The target is a phosphoribosyltransferase domain-containing protein from an unclassified Nitrososphaerota archaeon.

Target sequence: MLADRIDAGIKLAEKLIHLKGQDCVVLGIPRGGIVVGDQVAKSLGCKLDVVISKKINPPGNREYAIGSIMPDGTVHWNYDVSAYLEGDYLEQEIEEKKAAVKDQLKKFRGKSDYNLKEKTVILVDDGIATGATVSVILKWLAKQMSHKVYVATPVVAADVYEEIKKNCDGVVALLIPTFFNAVSQFYEKFNEVEDKEVLNILSRHGN

Starting nanobody, numbered sequentially along the chain: DVQLQASGGGSVQAGGSLRLSCVASQNNFSLEWAGWYRQVPGSQRERVALILGDRIRYAGSVEGRFTISRDNAKNSIYLQMNNLKPEDSAVYYCRAYDGDFYWGQGTQVTVSS

The predicted pose of the binder on its target:
């Protein structure tokens, strides 16, 4: 049981201290991943930045994700989406969500360009249940010419852990449970993180 | 800078065959989501065939006569068009998604009675 995101981030950073001294960048997945990533970046003495994606939804249901999209249009599909190929639905959904994720990126970063070439990148979330968000971000990171890419999280589902390992240079976690219903079940305190808190944290790292 | 180069159009008698090719200029360009479209003057472009991953869809008007295929080693998609009819006459375009949607230039297919 993790006390809160700050405690979890401190403990996670201890497992990453061997990377101190490398040219590292911590990429936090908002909103909770920024709180965890703040502690990691502070401990390693490296930069913290934000990375985001948005869900691609099926027709008539905004609560499920059939895939995820990055601001540059990189897509990861969670399911076989062939049932949605009739008409223009997927094309329209892709264009809408690409625009929306670009807008959200501008709100958090103010710009779309990253400088990740030859950096050691540490992608951080506060917990990884299905891996859909991490998967699309790793697909995007594969195009950034980084030196190394690690995924770090306080808690990750065991089957997702094995899948993520295939697509990066290493996964660091505190808990790897086989039974995983929600990220919140592994935290004593798991309050909603507001956009203001994310922006305040990023500004303290020169963003 | 991505370019899709479509070729293989031409004139053919009804009942004949043509094979269209579309080559992407970048070697690591994704063809996971790609297809063929056609347009007659005065009409909107219509989707003829589509690949998404391992799945393929055809317009009802061409099903059984046209076959889309993908060769990732050649960075290409193809459209084999059999038993061509005069109503298949159009400018044919390939389209693919890799971060954005890209169109190929058209190749004219003309089917005579």
């Amino acid at each position: 049981m993790l006390a809160d995101r700050i405690d979890a981030g401190i403990k996670l950073a201890e497992k990453l201290i061997h990377l101190k001294g490398q040219d590292c960048v911590v990429l936090g997945i908002p909103r909770g991943g920024i709180v965890v990533g703040d502690q990691v970046a502070k401990s390693l003495g490296c930069k913290l930045d934000v990375v985001i994606s948005k869900k691609i939804n099926p027709p008539g249901n905004r609560e499920y994700a059939i895939g995820s999209i990055m601001p540059d249009g990189t897509v990861h599909w969670n399911y076989d989406v062939s049932a949605y190929l009739e008409g223009d639905y997927l094309e329209q959904e892709i264009e809408e969500k690409k625009a929306a994720v670009k807008d959200q990126l501008k709100k958090f970063r103010g710009k779309s360009d990253y400088n990740l070439k030859e950096k050691t990148v540490i992608l951080v979330d506060d917990g990884i249940a299905t891996g859909a968000t991490v998967s699309v971000i790793l697909k995007w990171l594969a195009k950034q010419m980084s030196h190394k890419v690690y995924v770090a999280t306080p808690v990750v589902a065991a089957d997702v852990y094995e899948e993520i390992k295939k697509n990066c240079d290493g996964v660091v976690a505190l808990l790897i449970p086989t039974f995983f219903n929600a990220v919140s079940q592994f935290y004593e305190k798991f309050n909603e993180v507001e956009d203001k808190e994310v922006l305040n944290i990023l500004s303290r790292h020169g963003n | 800078d991505v370019q899709l180069q479509a070729s293989g159009g031409g004139s053919v008698q009804a009942g004949g065959s043509l094979r269209l090719s579309c080559v992407a200029s970048q070697n690591n360009f994704s063809l996971e989501w790609a297809g063929w479209y056609r347009q007659v003057p005065g009409s909107q472009r219509e989707r003829v065939a589509l690949i998404l991953g391992d799945r393929i869809r055809y317009a009802g008007s061409v099903e059984g006569r046209f076959t889309i295929s993908r060769d990732n080693a050649k960075n290409s998609i193809y459209l084999q068009m059999n038993n061509l009819k005069p109503e298949d006459s159009a400018v044919y375009y390939c389209r693919a998604y890799d971060g954005d949607f890209y169109w190929g230039q058209g190749t004219q297919v003309t089917v005579s009675s």

Every structure and every binding effect described here was computed; none was measured.

The first mutant carried two replacements, R55G in CDR2 and F101L in CDR3. The R55G/F101L variant's engagement with the target was predicted to fade badly, and the starting design stayed the reference. In the reference, R55 formed a salt bridge with the target's D80 and lay against S82, while F101 rested on E91. The mutant had no reliable modelled placement, so its new contacts could not be read. Glycine has no side chain to replace the arginine's charge, which may have contributed.

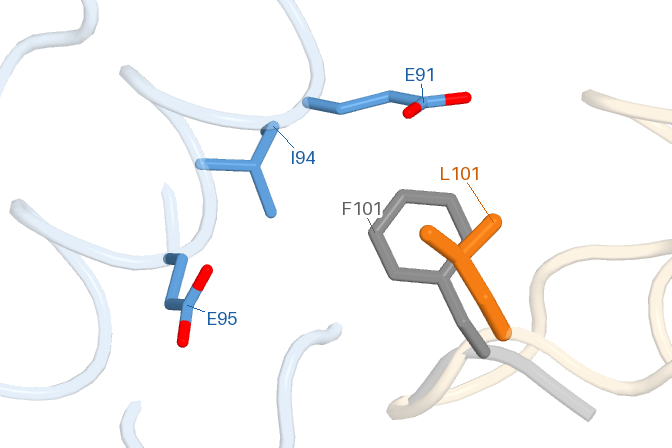
Close-up of F101L near the target's E91, I94 and E95, with the old side chain in gray, the new one in orange and the target's residues in blue. The close-ups each come from a single predicted structure, whose polar contacts are dashed; a bond that most other predictions lack is treated as absent in the text.

The second mutant combined R95N and F101Y, both in CDR3. The R95N/F101Y variant probably bound much less strongly, by prediction, and the reference was unchanged. R95 had made a salt bridge with the target's E91, the same residue that F101 covered. Asparagine is neutral and cannot keep that salt bridge, a plausible part of the loss. Tyrosine stayed aromatic, but the model was too uncertain to show what either new side chain did.

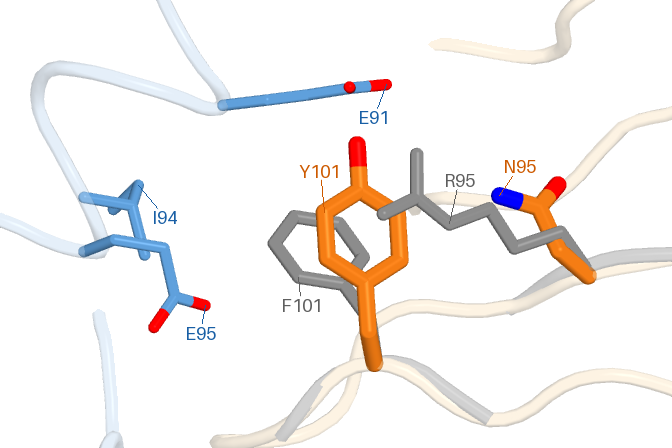
Close-up of R95N and F101Y, laid onto the earlier design's pose, with the target's E91, I94 and E95.

The third mutant joined L52Y in CDR2 to R95M in CDR3. The L52Y/R95M variant of the binder was expected to lose a great deal of affinity, and the reference held. L52 had packed on the target's V81 and L85, and R95 had paired with E91. Methionine, like asparagine, carries no charge to answer E91, which may have hurt. The effect of the larger, more polar tyrosine stayed unknown, because the complex was not modelled with confidence.

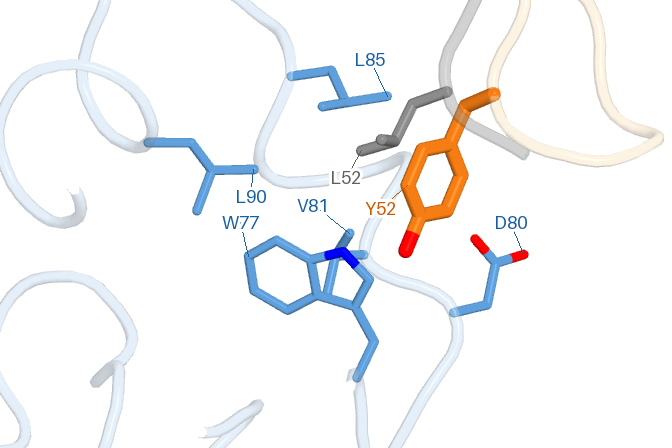
Close-up of L52Y with the target's W77, D80, V81, L85 and L90.

The fourth mutant held W33F in CDR1 and R55K in CDR2. The W33F/R55K variant's engagement with the target was predicted to fade, a plain loss but not a collapse, so the reference stayed. W33 had spread over the target's W77, L90, E91 and I94; F33 made only slight contact with L85 and I94. K55 still lay against D80 but lost the salt bridge and the contact with S82. The smaller aromatic ring probably covered too little of the surface, though the two changes were not separated.

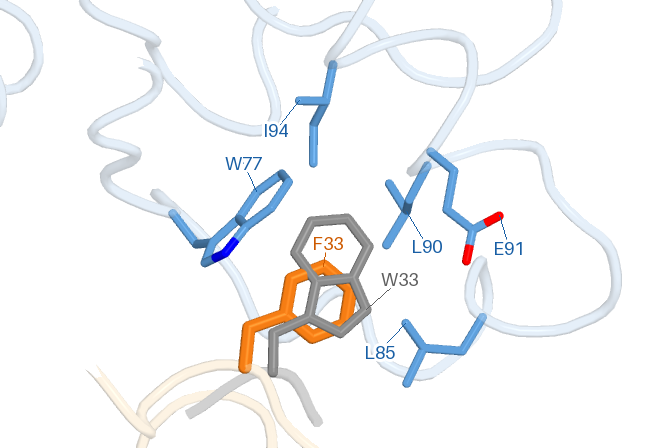
Close-up of W33F with the target's W77, L85, L90, E91 and I94.

The fifth mutant paired L52I in CDR2 with F101L in CDR3. The L52I/F101L variant probably bound far less strongly, according to the model, and the reference was kept. L52 had packed on the target's V81 and L85, F101 on E91. Both replacements were greasy, so polarity does not account for the drop. With no dependable placement for the mutant, the contacts left the result unexplained.

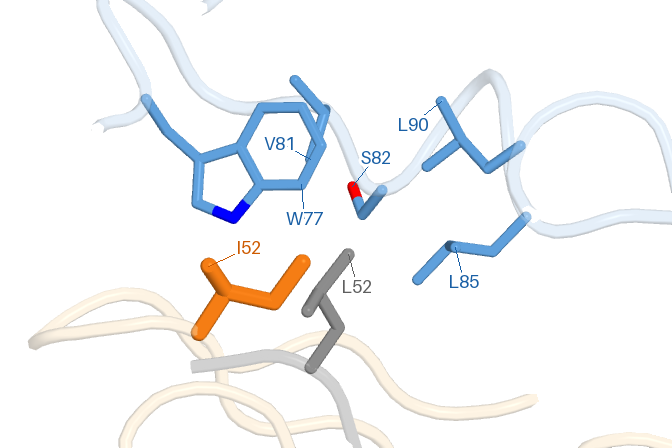
Close-up of L52I with the target's W77, V81, S82, L85 and L90.

The sixth mutant brought together W33V in CDR1 and R57W in CDR2. The W33V/R57W variant of the binder was predicted to lose affinity heavily, leaving the reference in place. R57 had hydrogen-bonded to the backbone of the target's S82, packed on L85 and formed a salt bridge with E86. Tryptophan cannot supply that charge, and valine is much smaller than the tryptophan it replaced at 33. Either could have contributed, but the modelled complex was too unsure to say how.

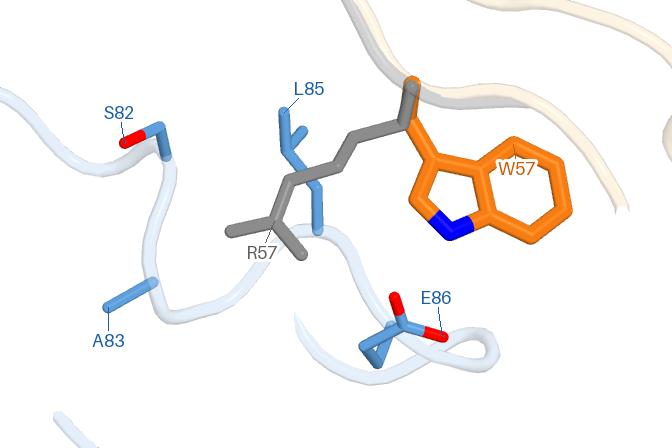
Close-up of R57W, laid onto the earlier design's pose, with the target's S82, A83, L85 and E86.

The seventh mutant carried R57N in CDR2 and G99N in CDR3. The R57N/G99N variant's engagement with the target was predicted to intensify, and it became the new reference, with both replacements carried forward. N57 kept only the packing on the target's L85, giving up the bonds to S82 and E86. At 99, the backbone hydrogen bond to K98 survived, and the new asparagine side chain added hydrogen bonds to D72 and to its backbone, along with packing on D72 and G73. The gain may reflect those added polar contacts outweighing the losses at 57.

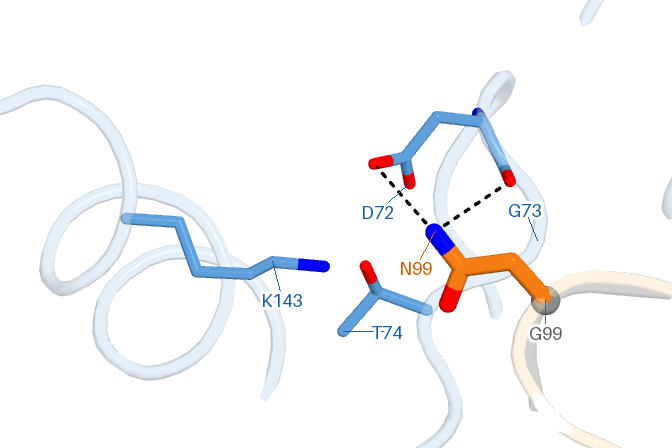
Close-up of G99N with the target's D72, G73, T74 and K143.

The eighth mutant replaced both of those residues again, as N57W in CDR2 and N99W in CDR3. The N57W/N99W variant probably bound much less strongly, by prediction, and the R57N/G99N design remained the reference. Tryptophan is far bulkier than asparagine and cannot match its paired polar groups, so the hydrogen bonding around the target's D72 was probably disrupted. No trustworthy arrangement emerged to confirm it.

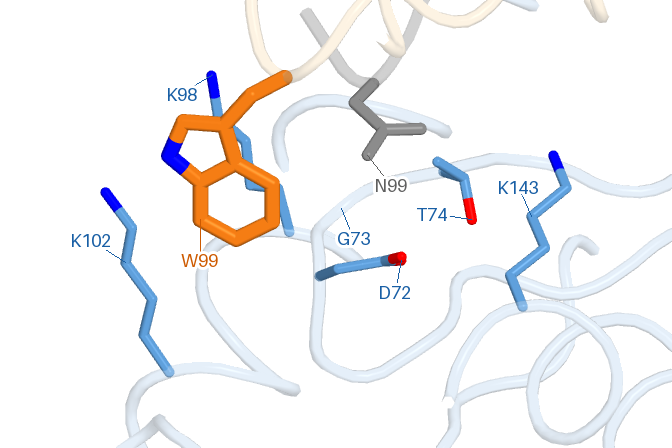
Close-up of N99W with the target's D72, G73, T74, K98, K102 and K143.

The ninth mutant combined N57S in CDR2 with N99D in CDR3. The N57S/N99D variant of the binder was expected to lose affinity, and the reference did not change. S57 still packed on the target's L85. D99 kept the backbone bond to K98 and gained a salt bridge with K143, but its hydrogen bonds to D72 were gone and its negative charge now sat close to that like-charged residue. That repulsion is a likely cost, apparently not repaid by K143.

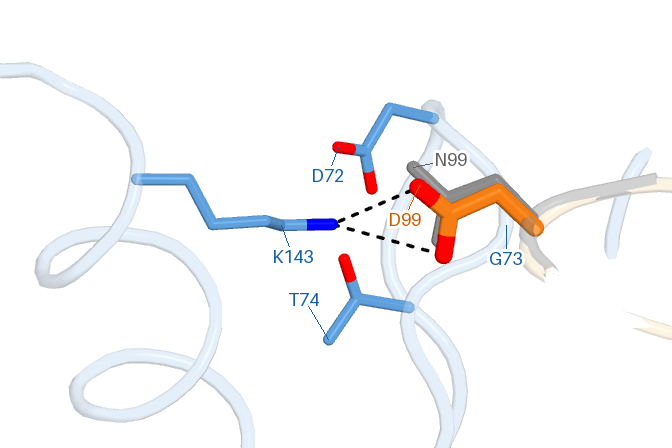
Close-up of N99D with the target's D72, G73, T74 and K143.

The tenth mutant joined N57T in CDR2 to F101H in CDR3. The N57T/F101H variant's engagement with the target was predicted to fade sharply, so the reference stood. F101 had packed on the target's E91 and E95, and N57 on L85. Histidine is smaller and more polar than phenylalanine and may have covered those residues less well. The prediction gave no clear view of the mutant's contacts, and neither change could be singled out.

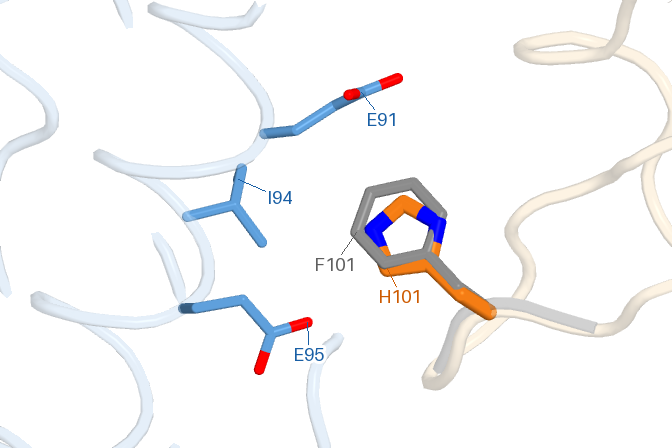
Close-up of F101H, laid onto the earlier design's pose, with the target's E91, I94 and E95.

The eleventh mutant held G53L and N57R, both in CDR2. The G53L/N57R variant probably bound more strongly, by prediction, and both replacements passed into the new reference. G53 had made no steady contact; L53 packed on the target's W77. R57, the starting design's residue, again hydrogen-bonded to the backbone of S82, packed on L85 and paired with E86. Added greasy contact and a restored opposite charge both fit the gain, but their shares are unknown.

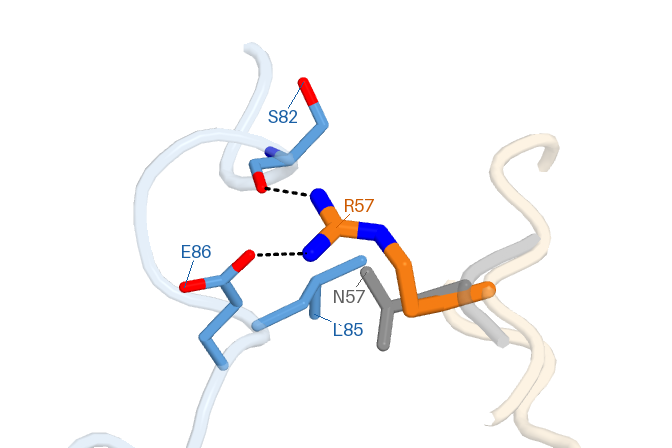
Close-up of N57R with the target's S82, L85 and E86.

The twelfth mutant paired R55H with I56T, again in CDR2. The R55H/I56T variant of the binder was predicted to gain affinity, and it became the reference with both replacements retained. R55's salt bridge with the target's D80 disappeared, while H55 hydrogen-bonded to the backbone of Y79 and packed on S82 and L85. Position 56 had no steady contact before or after. In CDR3, the binder's D100 no longer sat near the like-charged E95. The new contacts at 55 may have made up for the lost charge pair.

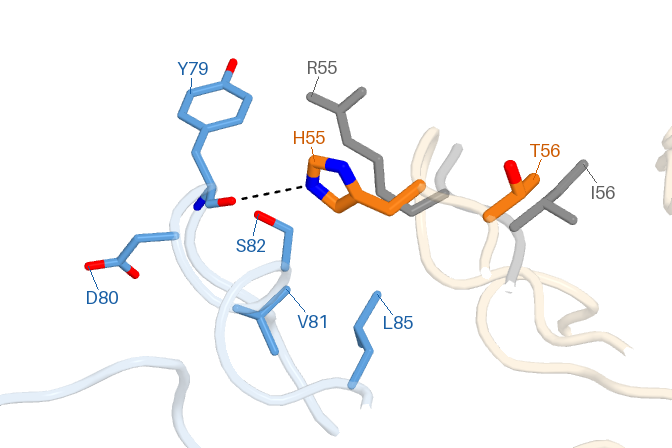
Close-up of R55H and I56T with the target's Y79, D80, V81, S82 and L85.

The thirteenth mutant carried Y97R and D100N in CDR3. The Y97R/D100N variant's engagement with the target was expected to fade, and the reference was kept. Y97 had hydrogen-bonded to the backbone of the target's G73 and packed on V75 and I94. R97 kept the hydrogen bond, lost the packing and brought its positive charge near K98. N100 gained a hydrogen bond to K98, where D100 had made only slight contact. Lost aromatic packing and like charge at 97 probably outweighed that gain.

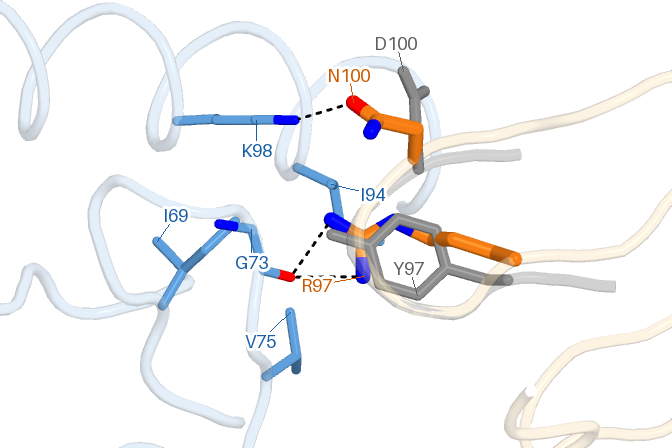
Close-up of Y97R and D100N with the target's I69, G73, V75, I94 and K98.

The fourteenth mutant combined H55N in CDR2 with N99Y in CDR3. The H55N/N99Y variant probably bound less strongly, in the model's estimate, and the reference held. N55 kept packing on the target's S82 but lost L85 and the bond to the Y79 backbone. N99 had by now been hydrogen-bonding to D72, T74 and K143; Y99 kept only the K143 bond from its side chain, though it packed on all three. Fewer polar contacts at both positions fit the loss.

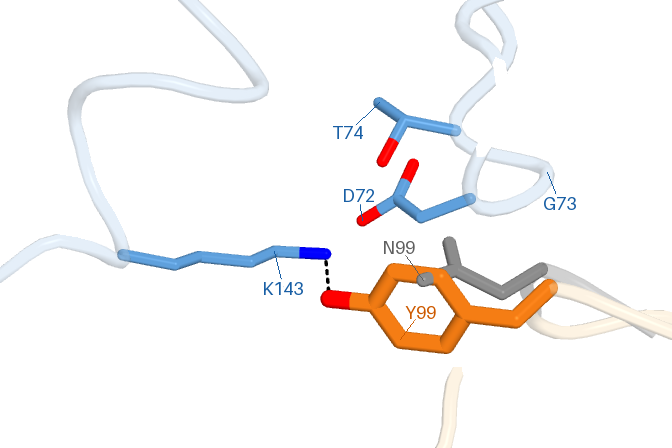
Close-up of N99Y with the target's D72, G73, T74 and K143.

The fifteenth mutant joined L52Y in CDR2 to N99S in CDR3. The L52Y/N99S variant of the binder was predicted to lose affinity severely, and the reference remained. Y52 kept its packing on the target's W77, V81 and L85 and even added a hydrogen bond to W77. S99 retained K143 but lost its bonds to D72 and T74. Elsewhere, E32 lost its salt bridge with K139, W33 its contact with E91, and R47 its bond to the G87 backbone. Serine's shorter side chain may have reached fewer partners.

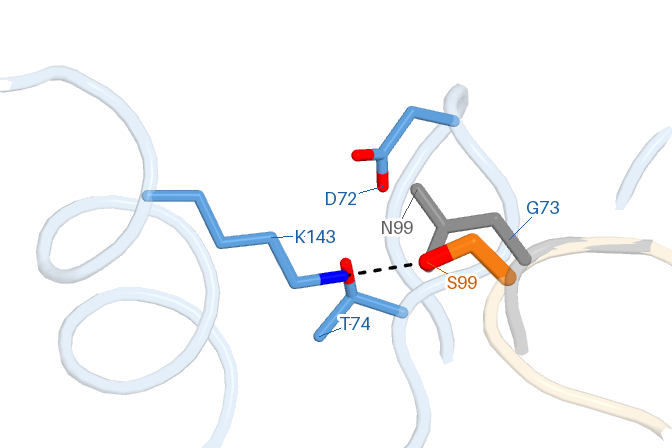
Close-up of N99S with the target's D72, G73, T74 and K143.

The sixteenth mutant held E32V in CDR1 and L50I in CDR2. The E32V/L50I variant's engagement with the target was predicted to fade, so the reference was not replaced. E32 had paired with the target's K139; uncharged V32 could not, and only grazed W77. I50 lost the packing that L50 had made on L85. D100 gained a salt bridge with K98, but also sat near the like-charged E95. The missing charge pair is a reasonable partial explanation.

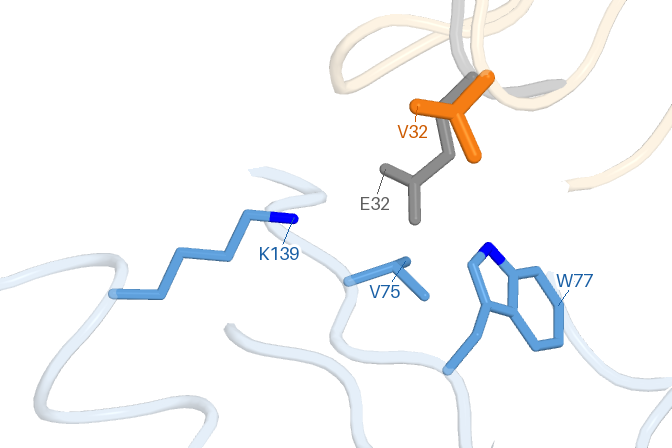
Close-up of E32V with the target's V75, W77 and K139.

The seventeenth mutant paired L53S in CDR2 with N99S in CDR3. The L53S/N99S variant probably bound far less strongly, by prediction, and the reference stayed. S53 lost the packing on the target's W77, as a small polar side chain might. S99 again kept K143 without D72 or T74, and E32 again lost K139. H55 turned from the Y79 backbone to D80. These losses fit the direction of the result, but hardly explain its size.

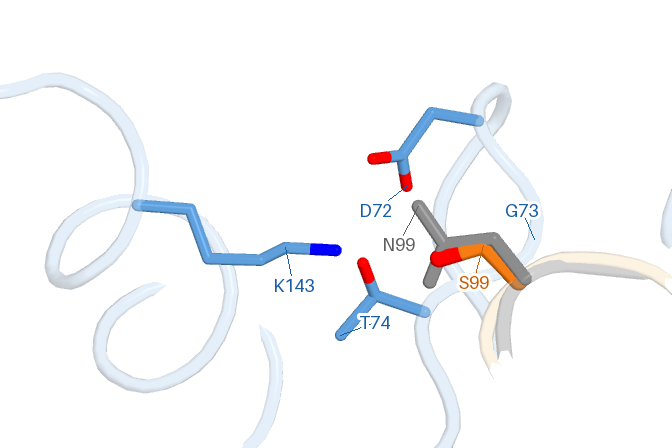
Close-up of N99S, here tried alongside L53S, with the target's D72, G73, T74 and K143.

The eighteenth mutant brought together D98G and N99L, neighbours in CDR3. The D98G/N99L variant of the binder was expected to lose much of its affinity, and the reference was unchanged. D98 had made only slight contact with the target's K143, whereas N99 held its network around D72, T74 and K143. Leucine cannot form side-chain hydrogen bonds, a likely handicap here, although the mutant's own placement was too uncertain to inspect.

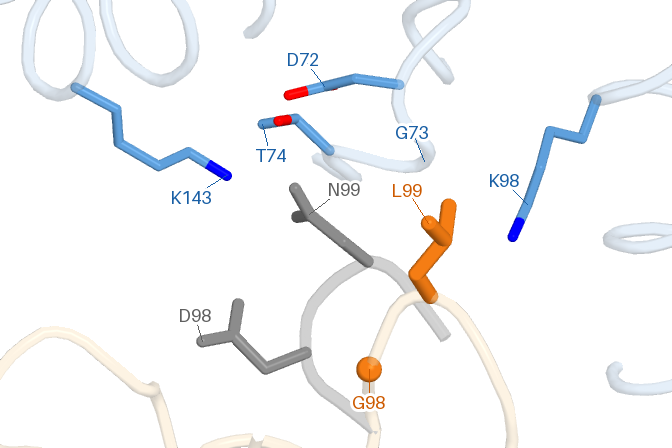
Close-up of D98G and N99L, laid onto the earlier design's pose, with the target's D72, G73, T74, K98 and K143.

The best design overall was therefore the R55H/I56T mutant, which differed from the start by G53L, R55H, I56T and G99N and was predicted to bind far more strongly than it.

Final sequence: DVQLQASGGGSVQAGGSLRLSCVASQNNFSLEWAGWYRQVPGSQRERVALILLDHTRYAGSVEGRFTISRDNAKNSIYLQMNNLKPEDSAVYYCRAYDNDFYWGQGTQVTVSS

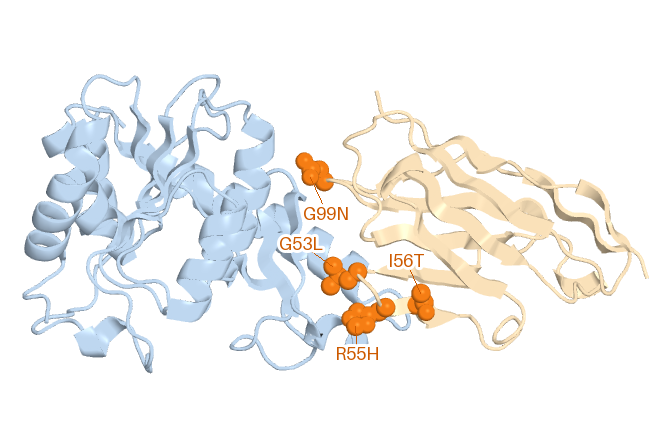
The whole final complex, with the target in pale blue, the binder in pale orange and the side chains that differ from the start as orange spheres.

Every mutant changed two residues, so these lessons describe what the predictions favor, not proven single effects. Around the target's W77, V81 and L85, they favor greasy side chains: leucine at 50, 52 and 53. Beside W77, L90, E91 and I94, they favor a broad aromatic, W33; phenylalanine and valine both accompanied losses. Y97 suits the neighbouring patch by pairing aromatic packing on V75 and I94 with a hydrogen bond to the G73 backbone.

Charge needs matching. R95 answers E91, and E32 answers K139; neutral replacements at either position came with losses. R57 fits beside S82, L85 and E86, though asparagine there was tolerated in one improved pair. At 55, histidine appeared in the best design, while glycine, lysine and asparagine appeared only in weaker ones. F101 was never replaced without a large predicted loss, yet always with a partner change.

Position 99 wants asparagine, a compact polar side chain able to engage D72, T74 and K143 together. Aspartate, serine, tyrosine, tryptophan and leucine all came with losses there. The things to avoid are negative charge near D72, positive charge near K98, and trading the greasy or aromatic contacts around W77 for small polar ones.